A nanobody against a diacylglycerol kinase family protein: what each change did

The target was a diacylglycerol kinase family protein from Gammaproteobacteria, or perhaps one domain of it. Enzymes of this family phosphorylate the lipid diacylglycerol. The binder was a nanobody, a single antibody domain that binds mostly through three loops, CDR1 to CDR3. Nothing here was measured at the bench: structures and outcomes alike were computed, each effect being called from how well a structure prediction model rated the interface.

Target sequence: MLACAALTWKYRMTTPRWRLILNGKSAGNDELRDAVGHWRGQGVQLEVRVTWEDGDAERYVAEAINHGVDVIVAAGGDGTLSAVAETLAHREEPAEALPSLALI
Starting nanobody: EVKLVESGGGLVQPGGSLRLSCAASGSTISIDIMGWYRQTPGKQRDLVADIDIGGTTSYGDSVKGRFTISRDNTKNTVYLQMNSLKPEDTAVYYCYGLDLDLRLYWGQGTQVTVSS

The two are predicted to dock like this:
Amino acid sequence: MLACAALTWKYRMTTPRWRLILNGKSAGNDELRDAVGHWRGQGVQLEVRVTWEDGDAERYVAEAINHGVDVIVAAGGDGTLSAVAETLAHREEPAEALPSLALI
Amino acid sequence: EVKLVESGGGLVQPGGSLRLSCAASGSTISIDIMGWYRQTPGKQRDLVADIDIGGTTSYGDSVKGRFTISRDNTKNTVYLQMNSLKPEDTAVYYCYGLDLDLRLYWGQGTQVTVSS
């Protein structure tokens, strides 16, 4: 899963911008923390956003699209993953204009 | 260790302005995103605004166009300029922050009251 997202940025020859959207209850997860450290060590420009209430995930996805983020990584419970995926699925832009999605 | 200290709350008339501050003490680095949620008794918390270390902002729908968030990375301090205040903005405003190790911090809250 994580390897697929890394492959997309090699083509661009620029620093990839990723947005990690995570449920607040997942903050402090050691495996996630380790993954974030590895991505930053590989040169990923990572923006982290924390969800607490309904609508947070949808807002952060819309912002990521508007800001030209390359990859959205969703972490957390099924509600957060579903909200991120559904928001992307309902966008009118062609697939190549949208960020890639990784679920973890 | 890291503590978030809010200031600037108070009583203000409708249409008035306040500026909140939140300083991360005990840390000279590592606060990635900082922002504000607010709590009205009996209601769900709402996002007010947040801003990341690179300056990218997000606002809740109810405050867009009226509130402006900014930060000073040299002081690890976030500011919330609140204009055109309404009675519905009355709440306890909580600062929050997430560090680069994904550790989450909350402030103690500061009361904002908008009343004639």

Residues are numbered sequentially along each chain, not by an antibody scheme. In the starting model, the nanobody sat on a target surface rich in arginine, with a greasy patch beside it. Three binder acids faced that charge or its surroundings: Asp32 (CDR1) paired with target Arg40, Asp52 (CDR2) paired with Arg49, and Asp50 (CDR2) hydrogen-bonded to Tyr60. In CDR3, Leu102 lay against target Leu32, Arg33 and Val48, while Leu98 touched Val48 and Val50. At the edge, binder Tyr37, Leu104 and Trp106 gathered around target Trp52, and framework Arg45 formed a salt bridge with Glu53. This design was the first baseline. Each mutant below was compared with the baseline of its moment, and replaced it only if it was rated better.

The first mutant carried D32Y in CDR1 and L104D in CDR3. Its affinity for the target was estimated to be far lower than the baseline's, so the baseline stayed. Asp32 had held a salt bridge with target Arg40, and Leu104 had rested on Trp52. The model found no reliable placement for the mutant, so its new contacts cannot be read. One likely factor is that tyrosine has no negative charge to offer Arg40.

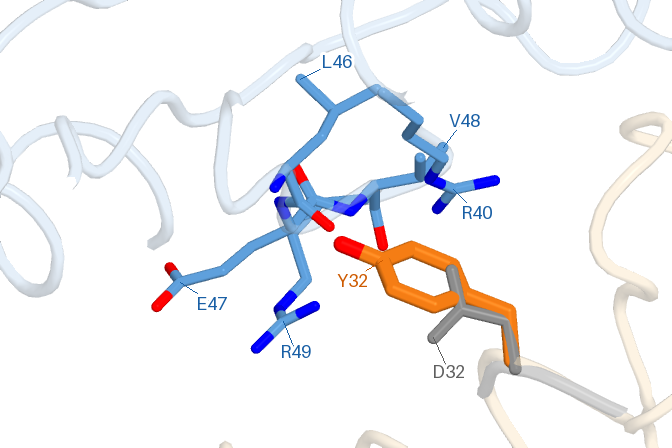
Close-up of D32Y, laid onto the earlier design's pose, near target Arg40, Val48 and Arg49 (old side chain gray, new one orange, target residues blue). Throughout, dashed lines are the polar contacts of just the one model drawn; the text goes by what most predictions agree on, which may be fewer bonds.

The next mutant combined D32W in CDR1 with L102P in CDR3. It was predicted to bind the target more loosely, and the baseline was kept. Leu102 had shared a backbone-to-backbone hydrogen bond with target Gly28 while its side chain touched Leu32, Arg33 and Val48. Again no trustworthy pose emerged. Proline lacks the backbone NH of other residues, which may have hurt here, but the two changes cannot be separated.

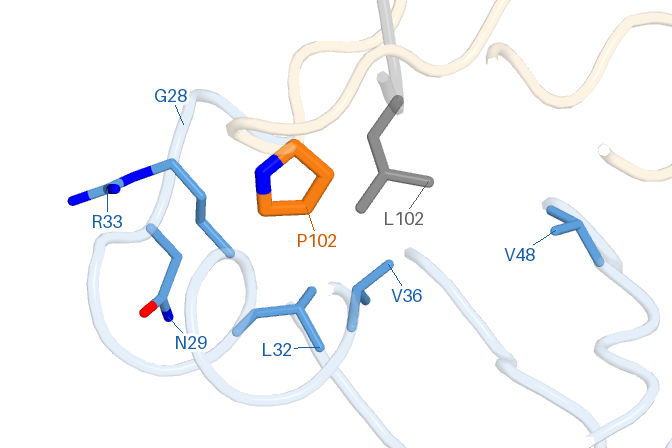
Close-up of L102P with target Gly28, Leu32, Arg33 and Val48.

Then came S58G in CDR2 with L102I in CDR3. All told, this mutant was predicted to bind more weakly, and it was set aside. Ser58 had hydrogen-bonded to target Arg59 and Glu63; glycine, with no side chain to do so, only grazed Glu63. Ile102 reached Leu22 and Val36 but lost Val48 and the backbone bond to Gly28. The lost hydrogen bonds probably mattered, though which change cost more is unknown.

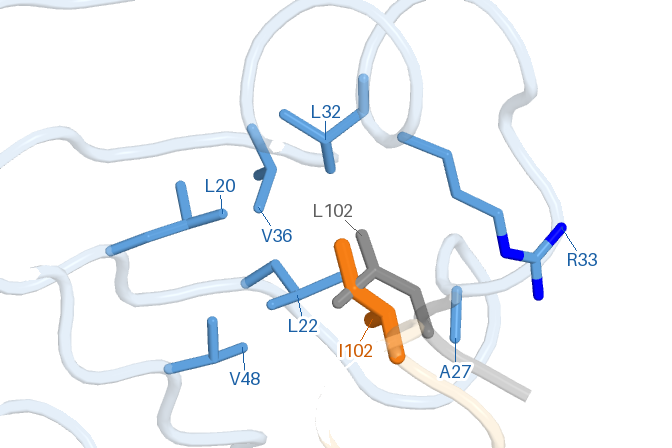
Close-up of L102I with target Leu22, Leu32, Arg33, Val36 and Val48.

L104V, in CDR3, was tried alone. Scored against the baseline, its predicted binding was judged better, and it became the new baseline. Leucine had sat against target Trp52, and the smaller valine did the same. Both are hydrophobic, which suits an aromatic neighbor, but the contacts do not show why valine was preferred.

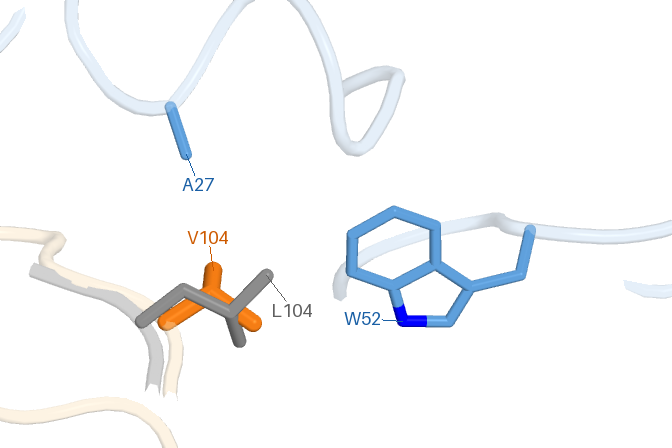
Close-up of L104V with target Ala27 and Trp52.

S58N in CDR2 was paired with D101R in CDR3. Following these changes, the complex was predicted to be far less stable, so Val104 remained the only change carried forward. Asn58 lay against target Glu63 where serine had hydrogen-bonded to it. Arg101 kept its backbone hydrogen bond to target Arg33 but set a second positive charge beside it, a plausible source of repulsion. Elsewhere, binder Arg45 lost its salt bridge with Glu53.

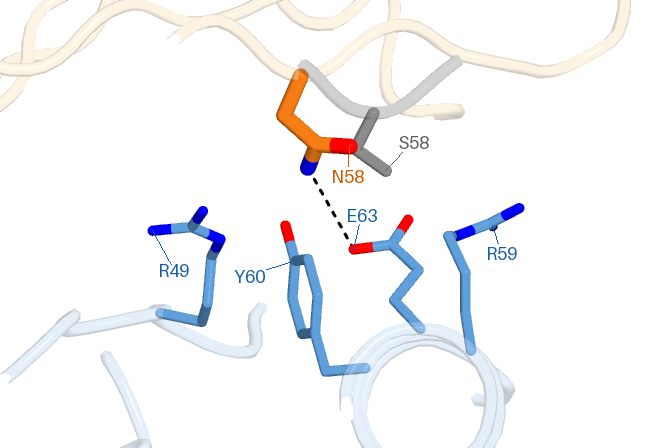
Close-up of S58N with target Arg49, Arg59, Tyr60 and Glu63.

The next mutant held T56K in CDR2 and L100I in CDR3. The predicted outcome for engagement of the target was essentially no change, and the baseline was retained. Thr56 had only brushed target Arg19, Arg49 and His67. Lys56 gained a salt bridge with Glu47 but also came near Arg17, so attraction and repulsion may have offset each other. Residue 100 stayed loosely placed near Arg40 in either form.

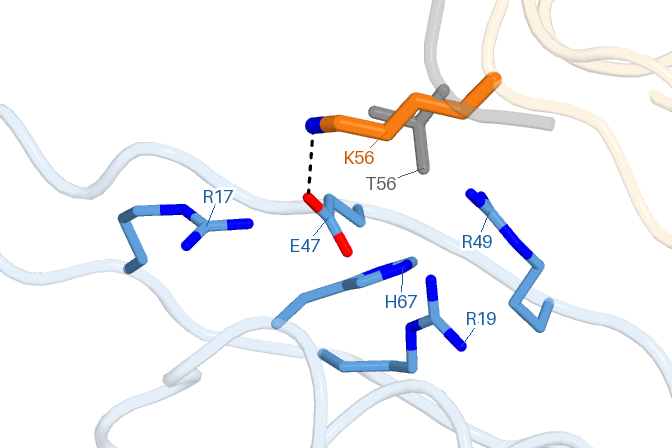
Close-up of T56K with target Arg17, Glu47 and Arg49.

L98M and V104P, both in CDR3, were made together. This mutant's affinity for the target was estimated to be higher than the baseline's, and both changes were carried forward. Met98 traded target Val48 for Leu22 while keeping Val50. Pro104 stayed on Trp52 and added Ala27, and binder Tyr96 now touched Val50 and Trp52. The fuller hydrophobic contact is a reasonable explanation, but the credit cannot be divided between the two.

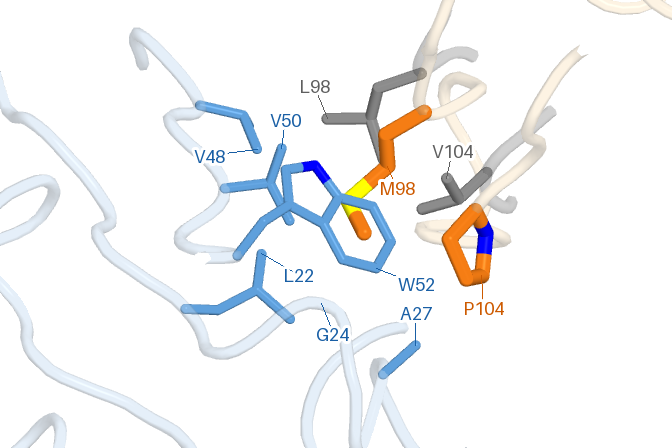
Close-up of L98M and V104P with target Leu22, Ala27, Val50 and Trp52.

D50Y, in CDR2, was another single change. The mutant was predicted to bind the target much more loosely, and the baseline held. Asp50 had hydrogen-bonded to target Tyr60; Tyr50 merely lay against it. Binder Tyr37 also lost its hydrogen bond to Asp56, and Ile33 came away from Arg49. Removing a negative charge from an arginine-rich neighborhood probably contributed.

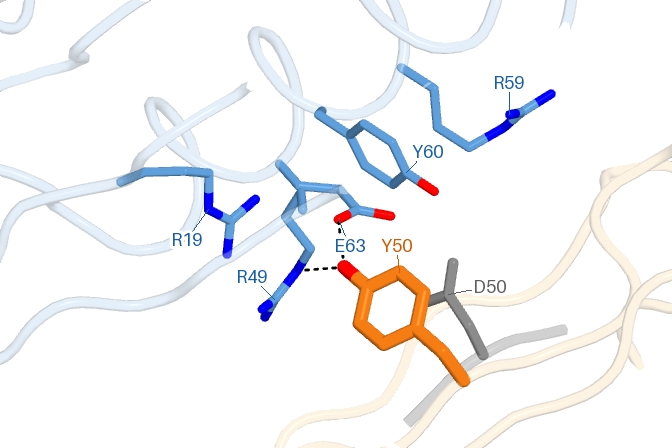
Close-up of D50Y with target Arg49, Arg59 and Tyr60.

D52E and T56I, both in CDR2, followed. All told, the mutant was predicted to bind far more weakly, and it was not kept. Glu52 preserved the salt bridge with target Arg49, though it also sat near Glu47, and Ile56 found His67. Yet Arg45 lost its salt bridge with Glu53, and Ser58 its hydrogen bond to Arg59. The local contacts do not fully explain so large a drop.

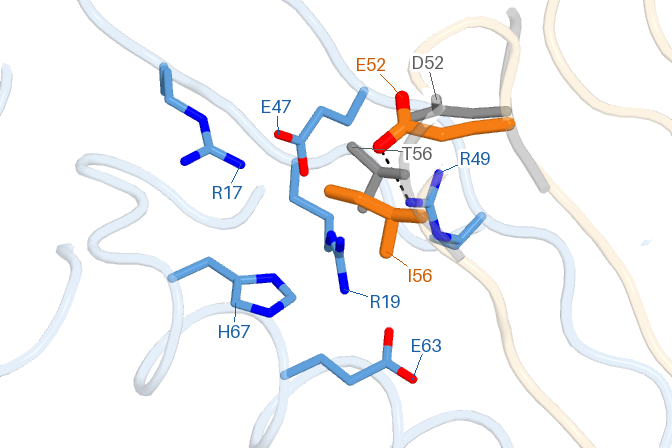
Close-up of D52E and T56I with target Glu47, Arg49 and His67.

D52H in CDR2 was joined with L102E in CDR3. Scored against the baseline, its predicted binding was judged much worse, and the baseline stood. His52 gave up the salt bridge with target Arg49 and lay on Arg40 instead. Glu102 still touched Leu32 and Val36, but a charged side chain is a poor match for such greasy neighbors, which may help explain why the whole binder moved to a different pose.

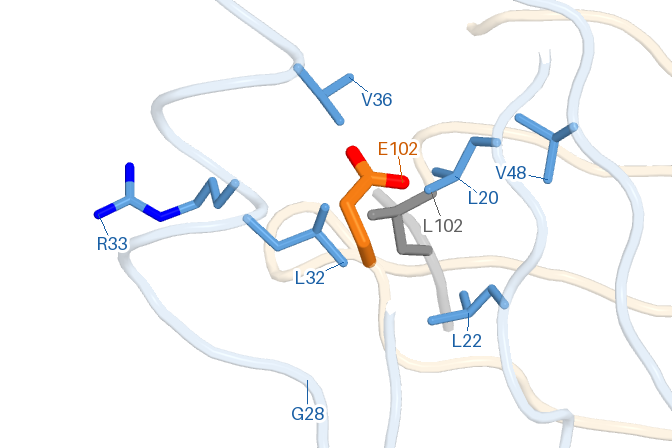
Close-up of L102E with target Leu32, Arg33, Val36 and Val48.

S58D in CDR2 came with L100R in CDR3. Following these changes, the complex was predicted to be less stable, and the baseline was unchanged. Asp58 made a salt bridge with target Arg59 but lost the hydrogen bond to Glu63. Arg100 gained a backbone hydrogen bond to Arg40, yet brought its own positive charge up against that arginine. This repulsion probably outweighed the gains.

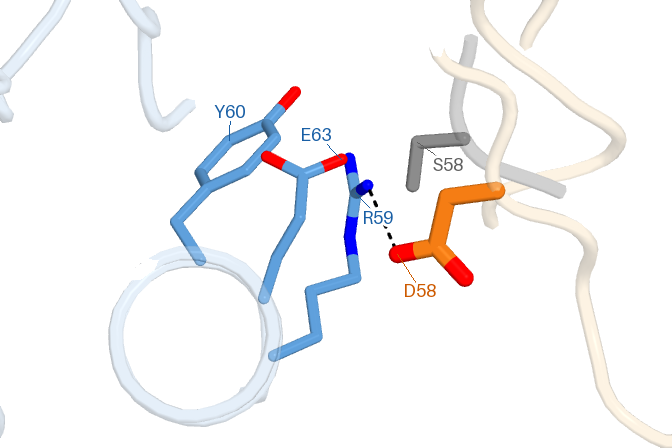
Close-up of S58D with target Arg59, Tyr60 and Glu63.

The next pair was S58Q in CDR2 and L102Y in CDR3. The predicted outcome for engagement of the target was a loss, and neither change was kept. Gln58 swapped its partners for Arg49 and Tyr60. Tyr102 reached target Leu20, Leu22, Leu32 and Val36 but no longer touched Val48, and the pose shifted. Tyrosine's polar hydroxyl may have been unwelcome among these hydrophobic residues.

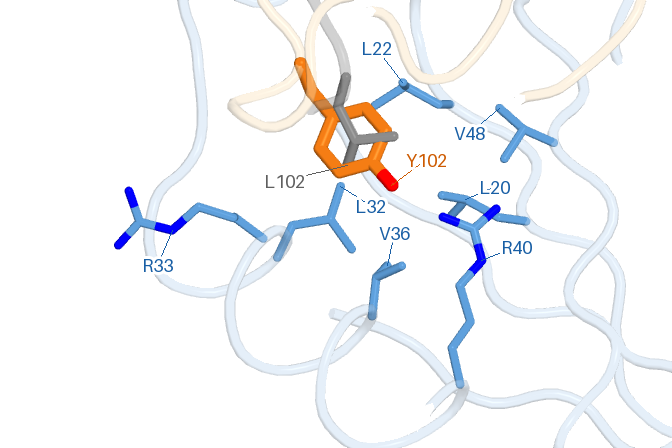
Close-up of L102Y with target Leu20, Leu22, Leu32 and Val36.

Y59H in CDR2 was combined with L102F in CDR3. The mutant's affinity was estimated to be higher than the baseline's, and it became the new baseline. His59, like the tyrosine before it, made only glancing contact, now with target Arg59 and Glu63. Phe102 touched Leu20, Leu22, Leu32, Arg33, Val36 and Val48, with a backbone-to-backbone hydrogen bond to Gly28. A large, wholly nonpolar ring suits that patch and is the likelier source of the gain, although the pair was never split. Asp50 also gained a salt bridge with Arg49.

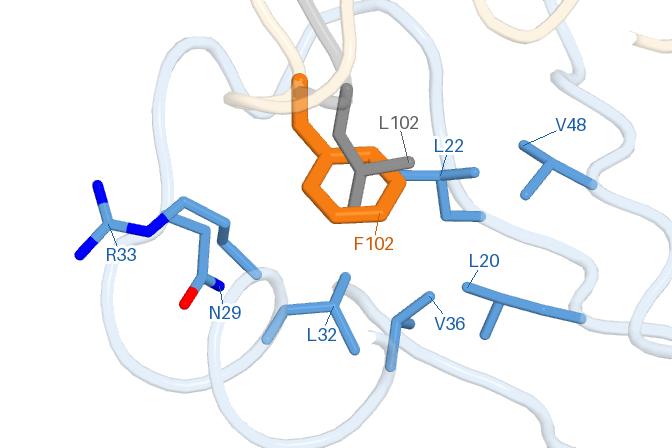
Close-up of L102F with target Leu20, Leu22, Leu32, Val36 and Val48.

I53R in CDR2 and L100Y in CDR3 were tested next. The mutant was predicted to bind the target much more loosely, and the baseline remained. Neither original side chain had done more than skim target Arg40. Arg53 found no lasting partner, and Tyr100 stayed at the margin. Extra positive charge near Arg40 may have hurt, but the contacts account for little of the size of the loss.

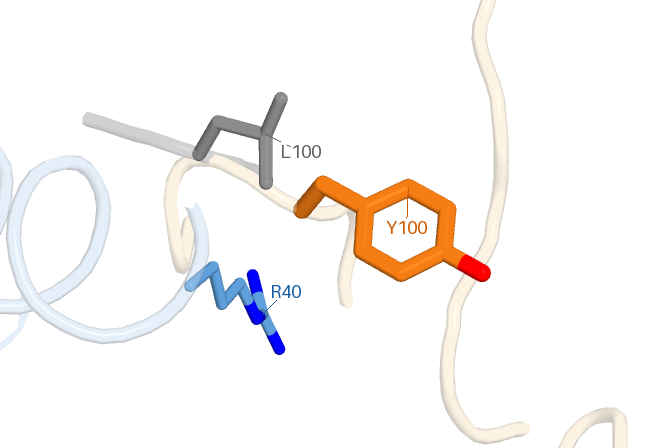
Close-up of L100Y with target Arg40.

S58N in CDR2 returned, now with F102L in CDR3. All told, this mutant was predicted to bind far more weakly, and Phe102 was retained. Asn58 exchanged hydrogen bonds to target Arg49 and Glu63 for simple contact with Arg59. Leu102 lost Leu22 and the backbone bond to Gly28, and Asp50 lost its salt bridge with Arg49. The smaller side chain probably filled the patch less well, but Asn58 may share the blame.

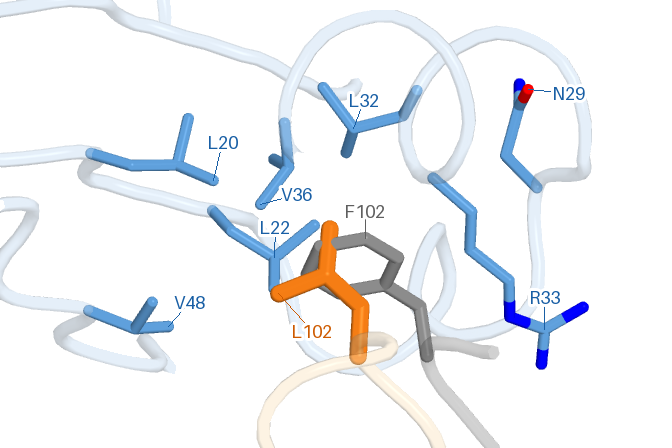
Close-up of F102L with target Leu20, Leu22, Leu32, Val36 and Val48.

D32L in CDR1 was paired with T56E in CDR2. Scored against the baseline, its predicted binding was judged much worse, so the baseline was untouched. Asp32 had paired with target Arg40, while Thr56 lay on Glu47 and made a backbone hydrogen bond to Arg49. The mutant gave no dependable pose. Leucine cannot answer Arg40's charge, a likely part of the trouble.

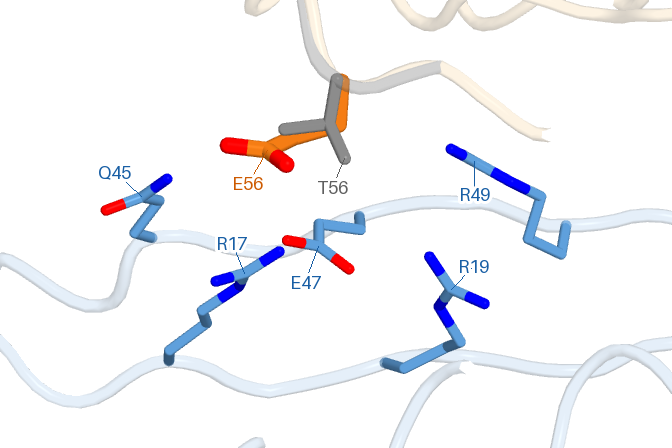
Close-up of T56E, laid onto the earlier design's pose, with target Glu47 and Arg49.

D50G in CDR2 accompanied R103H in CDR3. Following these changes, the complex was predicted to be far less stable, and the baseline was kept. Asp50 had joined target Arg49 in a salt bridge and hydrogen-bonded to Tyr60; glycine has no side chain for either task. Arg103 had only skirted Gly28. With no credible pose, the new contacts remain unknown.

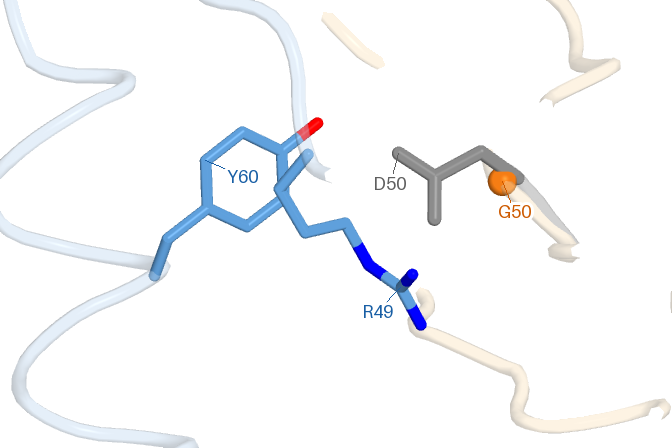
Close-up of D50G, laid onto the earlier design's pose, with target Arg49 and Tyr60.

T56R in CDR2 was made with R103D in CDR3. The predicted outcome for engagement of the target was a large loss, and the baseline did not change. Arg56 left target Glu47 and ended near Arg40, like charge facing like. Asp103 gained a side-chain hydrogen bond to the backbone of Gly28, but the pose shifted and Tyr37 lost Trp52. Repulsion at Arg40 is a plausible contributor.

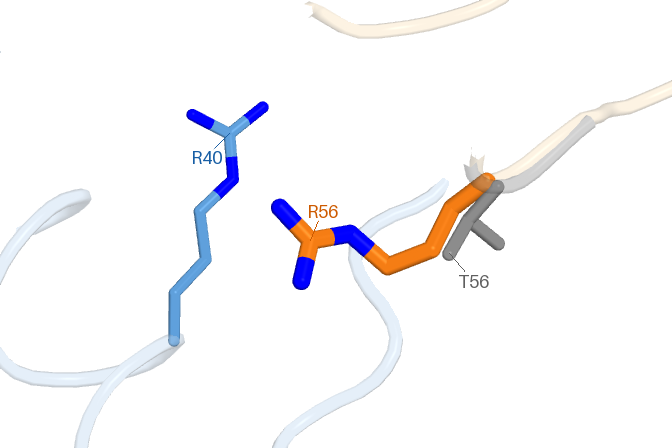
Close-up of T56R, the old binder laid onto the new pose, with target Arg40.

The best design overall was therefore the mutant that brought in Y59H and L102F, on top of L98M and a residue 104 that had gone from leucine through valine to proline. It was predicted to bind far better than the starting nanobody.

Best design: EVKLVESGGGLVQPGGSLRLSCAASGSTISIDIMGWYRQTPGKQRDLVADIDIGGTTSHGDSVKGRFTISRDNTKNTVYLQMNSLKPEDTAVYYCYGMDLDFRPYWGQGTQVTVSS

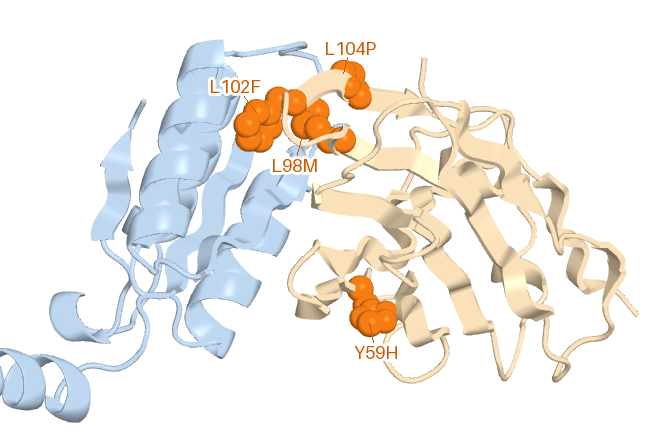
The whole final complex, target pale blue and binder pale orange, with side chains that differ from the start as orange spheres.

What, then, does this target want from a binder? The predictions favor a large, purely hydrophobic side chain at position 102, set among target Leu20, Leu22, Leu32, Val36 and Val48. Phenylalanine fared best there; proline, isoleucine, glutamate and tyrosine all appeared in weaker mutants, as did the return to leucine, though every one had a partner change. Position 104, against Trp52, favors a compact nonpolar residue: valine helped by itself, and proline helped alongside Met98.

Around target Arg33, Arg40 and Arg49, the predictions favor keeping the binder's acids at 32, 50, 52 and 101. Only the loss of Asp50 was tested alone, and it was costly; the other positions point the same way in paired mutants. Even glutamate at 52, which kept the charge, came with a large loss. Serine at 58 also seems worth keeping, since glycine, asparagine, aspartate and glutamine there all accompanied losses.

Above all, the predictions warn against adding arginine near the target's own arginines, as the mutants altered at 53, 56, 100 and 101 suggest, and against placing polar or charged groups in the greasy patch. Lysine at 56, with Glu47 to pair with, was tolerated but brought no gain. Binder Tyr37, Arg45 and Trp106 touch Trp52 or Glu53 in the best model, but they were never changed, so their importance remains an expectation.